Substitutions in an antibody against a Nocardioides STAS domain protein

The target is a STAS domain-containing protein from Nocardioides, and the sequence here may be just one domain of it. Its site is a patch of helices and the loops beside them. The binder is an antibody Fv, with residues numbered sequentially along each chain.

Target: MHFHQFTAVQHGDAVTLGGVIDELSLHELRTVLEHKVGKGALVVDLSHVEYLASIGVNELVAALRRAPSDSPVTLRAVRGSIAQVVMEMNGLPHATELTLPVEERSREVEAH

Starting antibody: VH: QVQLVQSGAEVKKPGASVKVSCKASGYTFTSYPIHWVRQAPGQGLEWIGKILPSYLIKHFNQKFEDRATLTVDRSTSTVYMELSSLRSEDTAVYYCAKLDLLGDDYWGQGTTVTVSS VL: DIQMTQSPSSLSASVGDRVTITCRTSGNIYNFLAWYQQKPGKAPKLLIYNADYLADAVPSRFSGSGSGTDYTLTISSLQPEDFATYYCQHNDFSYSTFGGGTKVEIK

Backbone model:
């Protein structure tokens, strides 16, 4: 069983995705990306994604293609995480981190 | 620039094995899968399998699962495809390819394998 | 595994004609479909990726469309250099497959 539903946590120029990305969460993912893409450089962190279906990969490709050159999108994940392996196996460019950026989720909880 | 250079043509007898190499250059070899595809004379394209060198993750077309082997030599950025128990219907051109989701495709020049007695 | 049915298997057309080739799949492939052109004695060349994105340096007379289980390659005005065989291809994390091909002959 996948243990967490889809989450998207926004911190300035980053969005941290988590949980399951599939047909059921696609609308939520699309809404978050449409809100953020084109409004400055964006980092989409997938380190906490537990499942990344092909339809989710397709949505990430669409976001990369829509991004203006002056407001690029960077996909990011910890090496060996589920999403990092999926992105590599599909040949989808991304930044690979050696350590998990957990503090981004903690800082958002404290934001007011 | 990305290049995939394959080993030369092979002539084999039924029951033998063949090992085709694919040397990659011009990109981060370990970060992208290499696909293997073949084409028998007058026939369509047939996917054999793929290997992701970073994690040694391999997937095969079920038709080839028990005869095909994919290996890598990271020091030379080379992928090898070995096909065992050859039959005449394995006569084909064998391609390696780097295929990614942002619209880049790179193909090796092809390796002709002829299986005849 | 996804079954792919490409049609027609062959066609003849004149320079300037609009050509349409279809690929139907046994299940939803979420636009992970590519179109390749292959000329005799050469490796395939990517034309369209993710159903409707034109690959670099491919002439704009080529376009892709479709979703779900039905996908189409269109050549808006056929040129002499477009005589070739065309393949659709589906790729996912663990599997890939090609359609049977469509041979386009120019008269």
């Amino acid at each position: 069983m996948h243990f967490h539903q889809f989450t998207a946590v926004q911190h300035g120029d980053a969005v941290t995705l988590g949980g399951v990305i599939d047909e059921l969460s696609l609308h939520e993912l699309r809404t978050v990306l449409e809100h953020k893409v084109g409004k400055g450089a964006l980092v989409v962190d997938l380190s906490h994604v537990e499942y990344l279906a092909s339809i989710g990969v397709n949505e990430l490709v669409a976001a990369l293609r829509r991004a203006p050159s002056d407001s690029p999108v960077t996909l990011r994940a910890v090496r060996g995480s589920i999403a990092q392996v999926v992105m590599e196996m599909n040949g989808l460019p991304h930044a690979t981190e050696l350590t998990l950026p957990v503090e981004e989720r903690s800082r958002e909880v404290e934001a007011h | 620039q990305v290049q995939l250079v394959q080993s030369g043509a092979e002539v084999k007898k039924p029951g033998a094995s063949v090992k085709v190499s694919c040397k990659a250059s011009g990109y981060t070899f370990t970060s992208y899968p290499i696909h293997w595809v073949r084409q028998a004379p007058g026939q369509g394209l047939e996917w054999i399998g793929k290997i992701l060198p970073s994690y040694l993750i391999k997937h095969f077309n079920q038709k080839f699962e028990d005869r095909a082997t994919l290996t890598v030599d990271r020091s030379t950025s080379t992928v090898y495809m070995e096909l065992s128990s050859l039959r005449s219907e394995d006569t084909a051109v064998y391609y390696c390819a780097k295929l990614d989701l942002l619209g880049d495709d790179y193909w090796g020049q092809g390796t002709t394998v002829t299986v005849s007695s | 595994d996804i079954q792919m049915t490409q049609s027609p298997s062959s066609l003849s057309a004149s320079v300037g004609d609009r050509v349409t080739i279809t690929c139907r799949t046994s299940g939803n492939i979420y636009n992970f479909l590519a179109w390749y052109q292959q000329k005799p004695g050469k490796a395939p060349k990517l034309l369209i990726y993710n159903a409707d994105y034109l690959a670099d340096a491919v002439p704009s007379r080529f376009s892709g469309s479709g979703s779900g289980t039905d996908y189409t390659l269109t050549i808006s005005s056929l040129q002499p250099e477009d005589f070739a065989t065309y393949y659709c291809q589906h790729n996912d994390f663990s599997y890939s497959t090609f359609g049977g091909g469509t041979k386009v002959e120019i008269k």

All structures and effects on binding here are computed, not measured. Each mutant is made from, and compared with, the best design so far, called the template.

Q: Heavy-chain I57 rests against target M89. Light-chain Y30 touches target I55 and hydrogen-bonds to E23 and, through its backbone, N58. What happens to predicted binding with I57S and Y30D?

A: It drops sharply, and no reliable complex emerges. Serine probably covers the methionine poorly, while aspartate would put a negative charge beside E23. Either could be responsible.

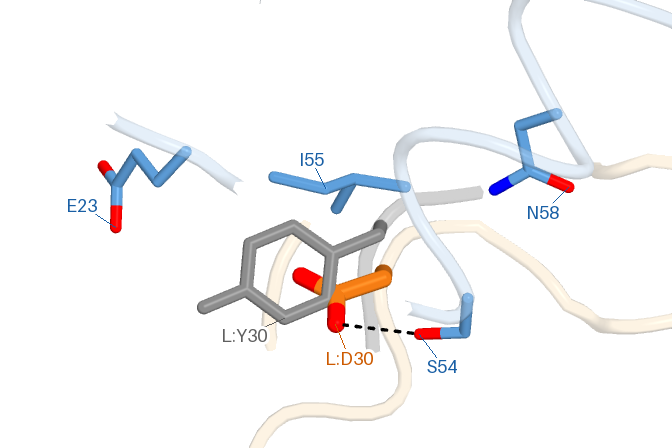
Light-chain Y30D near target E23, I55 and N58, with the old side chain gray, the new one orange and target residues blue. Only one of the repeated predictions is pictured each time, with dashes for its possible hydrogen bonds; a bond that most other predictions lack is treated as absent in the text.

Q: Heavy-chain Y55 hydrogen-bonds to target Q84 and the G80 backbone, and touches V85. Light-chain F32 lies against target S54, V57 and N58, and light-chain Y49 hydrogen-bonds to target R65. How do Y55W, F32E and Y49R affect the computed favourability of binding?

A: It falls steeply, leaving no trustworthy pose. Tryptophan lacks the tyrosine hydroxyl, glutamate may bury a charge, and arginine could repel R65.

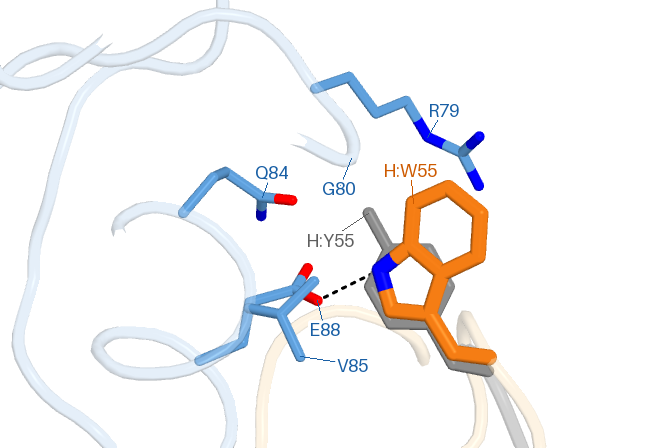
Heavy-chain Y55W near target G80, Q84 and V85.

Q: Heavy-chain Y32 touches target G91, and heavy-chain I57 meets target M89. Is binding predicted to be tighter or looser after Y32F and I57R?

A: Much looser, with no dependable placement. Y32F only removes a hydroxyl, so a long, charged arginine beside M89 is the likelier problem, though neither is tested alone.

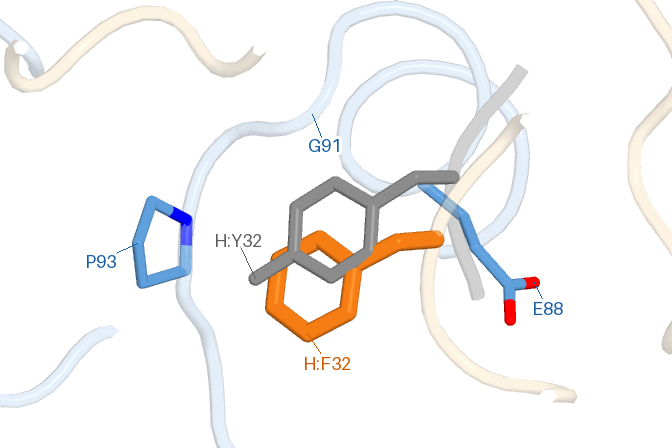
Heavy-chain Y32F near target E88, G91 and P93.

Q: Heavy-chain D100 contacts target G91, and heavy-chain L101 contacts target V61 and N90. Is the D100Y, L101Y mutant a predicted improvement on the template?

A: No, it is a large step backward, and its pose is uncertain. Adjacent aromatic rings may be too bulky where CDR-H3 meets the target.

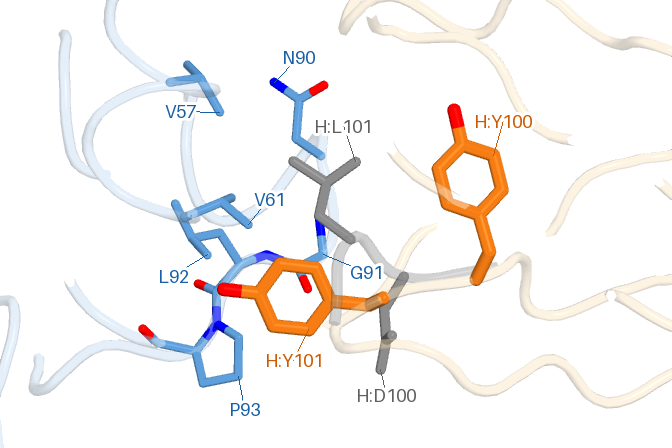
Heavy-chain D100Y and L101Y, overlaid on the template's pose, near target V61, N90 and G91.

Q: Heavy-chain L101 sits against target V61 and N90, and light-chain F32 against target S54, V57 and N58. Does the L101V, F32M mutant gain or lose predicted affinity?

A: It gains, and becomes the template. V101 keeps leucine's partners, adds target L92 and forms a backbone-to-backbone hydrogen bond with N90. M32 retains only N58. Light-chain N50 and D92 gain hydrogen bonds to target N58 and S54 respectively, while heavy-chain H59 leaves M89. The slimmer side chains may let the loops settle closer, but the credit belongs to the pair.

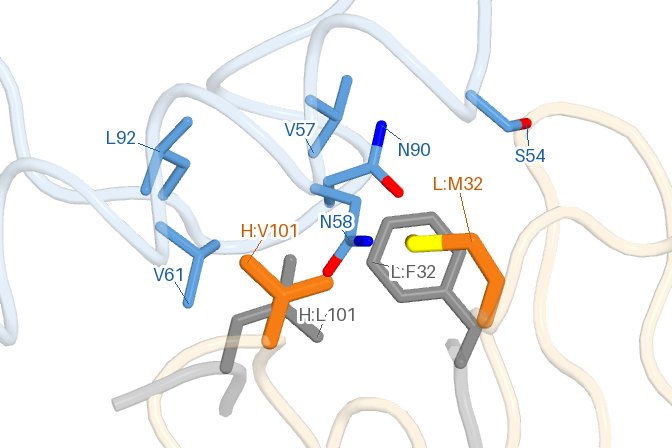
Heavy-chain L101V and light-chain F32M near target N58, V61, N90 and L92.

Q: Heavy-chain L52 touches target E88 and M89, and heavy-chain I57 also touches M89. What is expected to happen to binding with L52F and I57L?

A: It declines greatly, and no convincing complex forms. Both substitutions stay hydrophobic, which suggests that size and shape matter around M89.

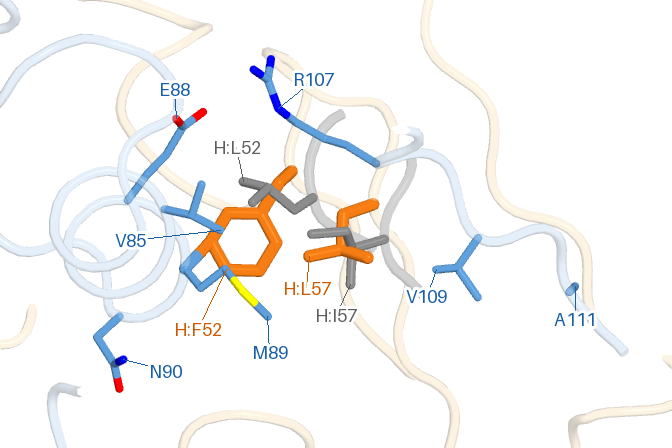
Heavy-chain L52F and I57L near target V85, E88 and M89.

Q: Heavy-chain Y55 hydrogen-bonds to target G80 and Q84 and rests on V85, while heavy-chain I57 covers target M89. How does modelled favourability respond to Y55E and I57T?

A: It goes far down, with no reliable pose. Both positions give up nonpolar surface, and glutamate may be unwelcome near target E88.

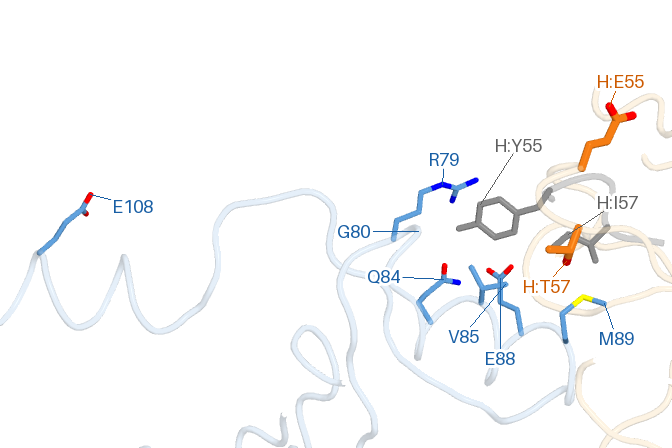
Heavy-chain Y55E and I57T near target Q84, V85, E88 and M89.

Q: Heavy-chain S31 only grazes target E88, and heavy-chain I57 contacts target M89. Do S31N and I57F make predicted binding tighter or looser?

A: Far looser. N31 stays at the fringe of E88, while F57 trades M89 for V85. The ring may not fit where isoleucine does, although S31N could contribute.

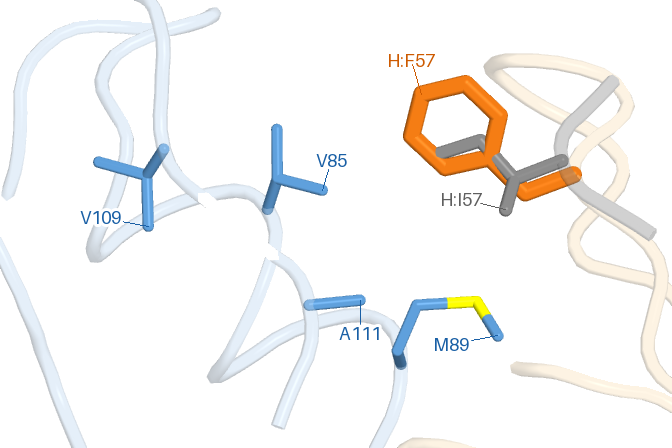
Heavy-chain I57F near target V85 and M89.

Q: Heavy-chain L102 nestles against target V61, L64, L92 and P93. Light-chain A55 has no lasting target contact. Are L102I and A55L expected to improve on the template?

A: Yes, and both are carried forward. I102 keeps V61, L64 and P93 but loses L92, light-chain L55 remains off the target, and heavy-chain H59 regains M89. Isoleucine preserves the hydrophobic match, but these contacts do not clearly explain the gain.

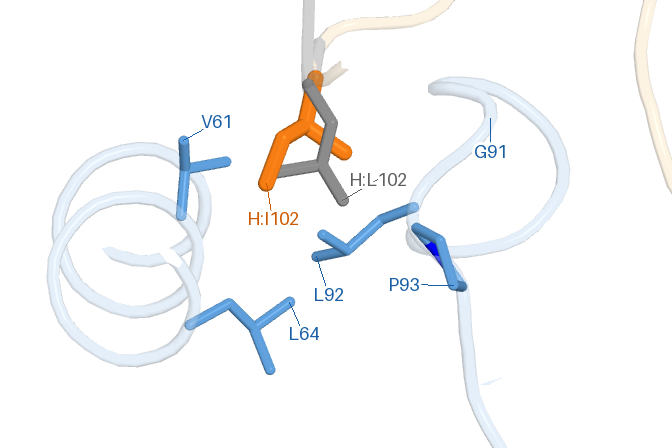
Heavy-chain L102I near target V61, L64, L92 and P93.

Q: Heavy-chain V101 touches target V57, V61 and L92 and shares a backbone hydrogen bond with N90. Light-chain Y30 hydrogen-bonds to target E23 and N58 and touches I55. Is affinity predicted to be gained or lost with V101T and Y30F?

A: It is lost. T101 adds a hydrogen bond to the N90 backbone but gives up V57, V61 and L92, and heavy-chain I102 also leaves V61. F30 keeps I55 and N58 and reaches S54, but cannot hydrogen-bond to E23. The new polar contact apparently does not repay these losses.

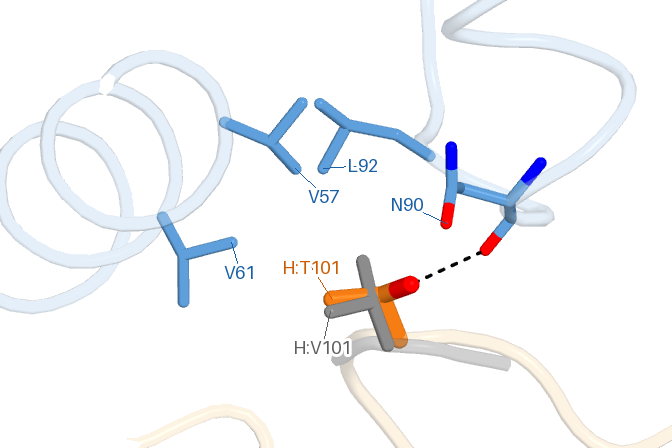
Heavy-chain V101T near target V57, V61, N90 and L92.

Q: Heavy-chain Y55 lies along target G80, Q84 and V85, and light-chain Y30 contacts target E23, I55 and N58. What becomes of computed binding with Y55N and Y30L?

A: It weakens greatly, and the antibody has no credible placement. Asparagine is probably too short to span Y55's partners, and leucine offers E23 no hydroxyl.

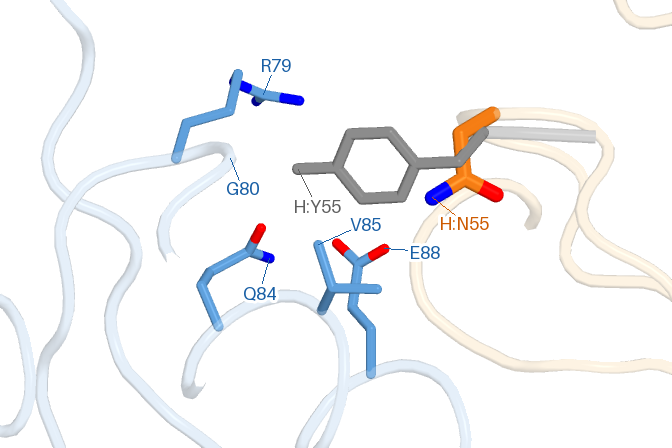
Heavy-chain Y55N, overlaid on the template's pose, near target G80, Q84 and V85.

Q: Heavy-chain Y55 hydrogen-bonds to target G80 and Q84, and heavy-chain I57 leans on target M89. How is predicted favourability affected by Y55S and I57L?

A: It goes down. L57 still meets M89, but S55 has no steady hold on the target. A hydroxyl seems of little use here without the ring that carries it into reach.

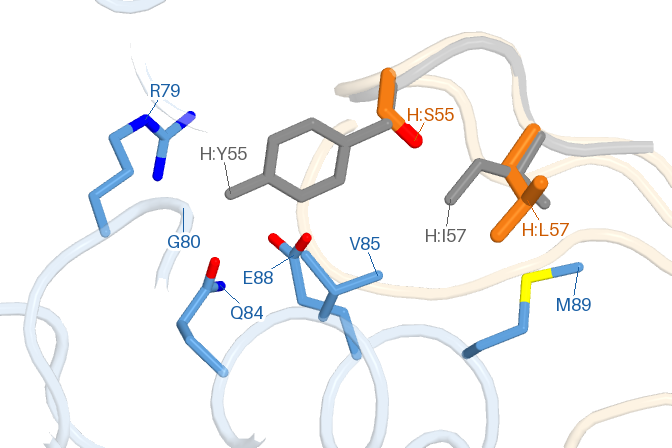
Heavy-chain Y55S and I57L near target G80, Q84, V85 and M89.

Q: Heavy-chain S54 hydrogen-bonds to target E88, beside heavy-chain Y55 on target G80, Q84 and V85. Is modelled binding tighter or looser after S54Y and Y55H?

A: Looser. Y54 exchanges the E88 bond for contact with target R79, and H55 keeps Q84 and V85 but misses G80. Light-chain N50 picks up target V61 and R65, while heavy-chain P33 leaves M89 and heavy-chain V101 leaves V57 and V61. The lost hydrogen bonds and packing plausibly outweigh the additions.

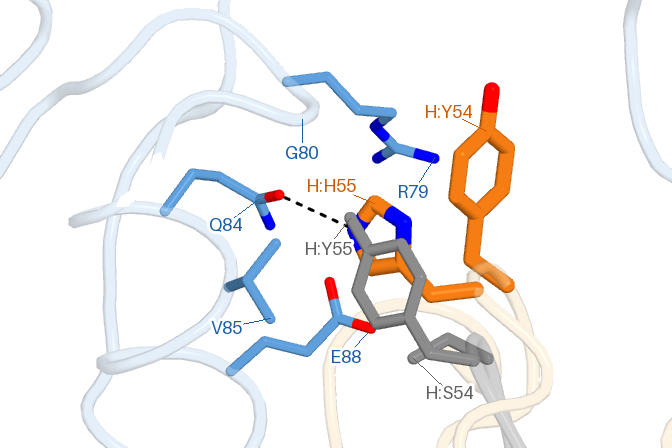
Heavy-chain S54Y and Y55H near target R79, G80, Q84 and E88.

Q: Heavy-chain H59 touches target M89, and light-chain F93 touches target V85, V86 and M89. Is the H59I, F93A mutant a predicted improvement?

A: No, it is about on par, so the template stays. I59 keeps M89, and A93 loses the ring's contacts but hydrogen-bonds to target N90 through its backbone. Light-chain N50 gains target V61, while heavy-chain P33 and V101 lose some packing. Gains and losses may cancel.

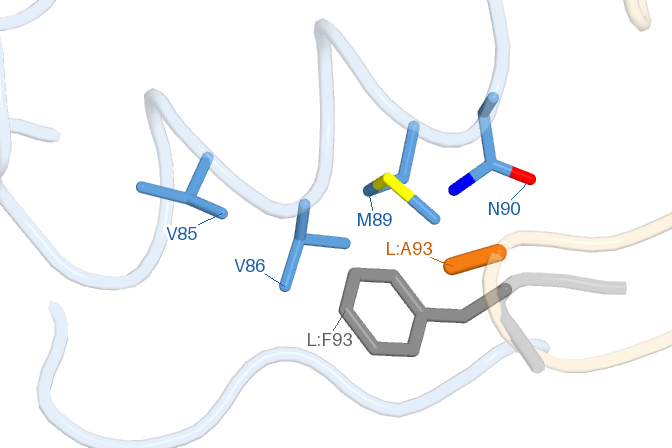
Light-chain F93A near target V85, V86, M89 and N90.

Q: Light-chain L33, N91 and S94 make no steady contact with the target. Do L33F, N91D and S94F gain or lose computed affinity?

A: They gain, and the mutant becomes the template. F94 settles against target S54 and V86, D91 just brushes N90, and F33 stays off the target. Heavy-chain P33 and K50 now engage N90, and heavy-chain I102 reaches L92. Light-chain F93 shifts from V85 toward target V57, V61 and N90, and heavy-chain V101 leaves V57. New aromatic packing and a reseated CDR-L3 may explain the gain, but no substitution is isolated.

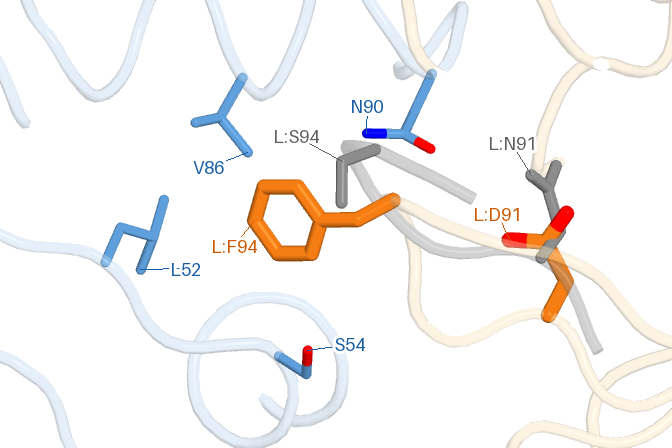
Light-chain N91D and S94F near target S54, V86 and N90.

This last template is the best design overall, predicted to bind far better than the start and with a confidently modelled interface. It carries heavy-chain L101V and L102I and light-chain F32M, L33F, A55L, N91D and S94F.

Final antibody: VH: QVQLVQSGAEVKKPGASVKVSCKASGYTFTSYPIHWVRQAPGQGLEWIGKILPSYLIKHFNQKFEDRATLTVDRSTSTVYMELSSLRSEDTAVYYCAKLDVIGDDYWGQGTTVTVSS VL: DIQMTQSPSSLSASVGDRVTITCRTSGNIYNMFAWYQQKPGKAPKLLIYNADYLLDAVPSRFSGSGSGTDYTLTISSLQPEDFATYYCQHDDFFYSTFGGGTKVEIK

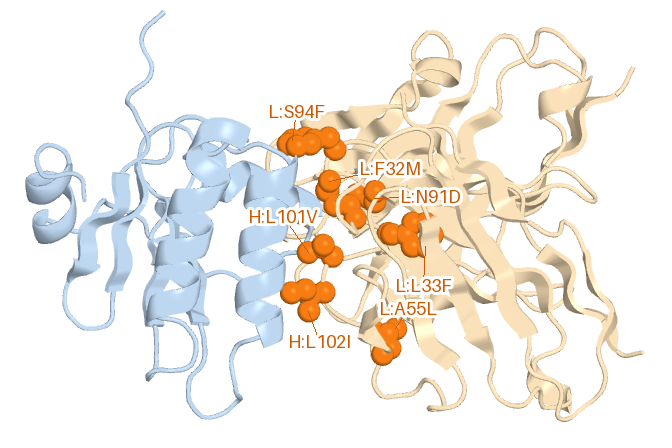
The final complex, with the target pale blue, the binder pale orange and side chains that differ from the start as orange spheres.

The predictions favour a close fit around target M89, supplied by heavy-chain P33, K50, L52, I57 and H59. Every mutant that replaces I57 fares worse, as does every one that replaces heavy-chain Y55, though always alongside other substitutions. Tyrosine seems to have the reach and hydroxyl for target G80, Q84 and V85, with heavy-chain S54 serving E88.

Target V61, L64 and L92 appear to suit compact, branched hydrophobic residues at heavy-chain 101 and 102, with a backbone hydrogen bond to N90. On the light chain, the best design uses Y30, M32, F93 and F94 to cover the helix bearing target S54 to N58, while D52 forms a salt bridge with target R65.

The predictions argue against added bulk at heavy-chain 52, 57, 100 and 101, polar replacements for its hydrophobic contacts, and like charges beside target E23, E88 or R65.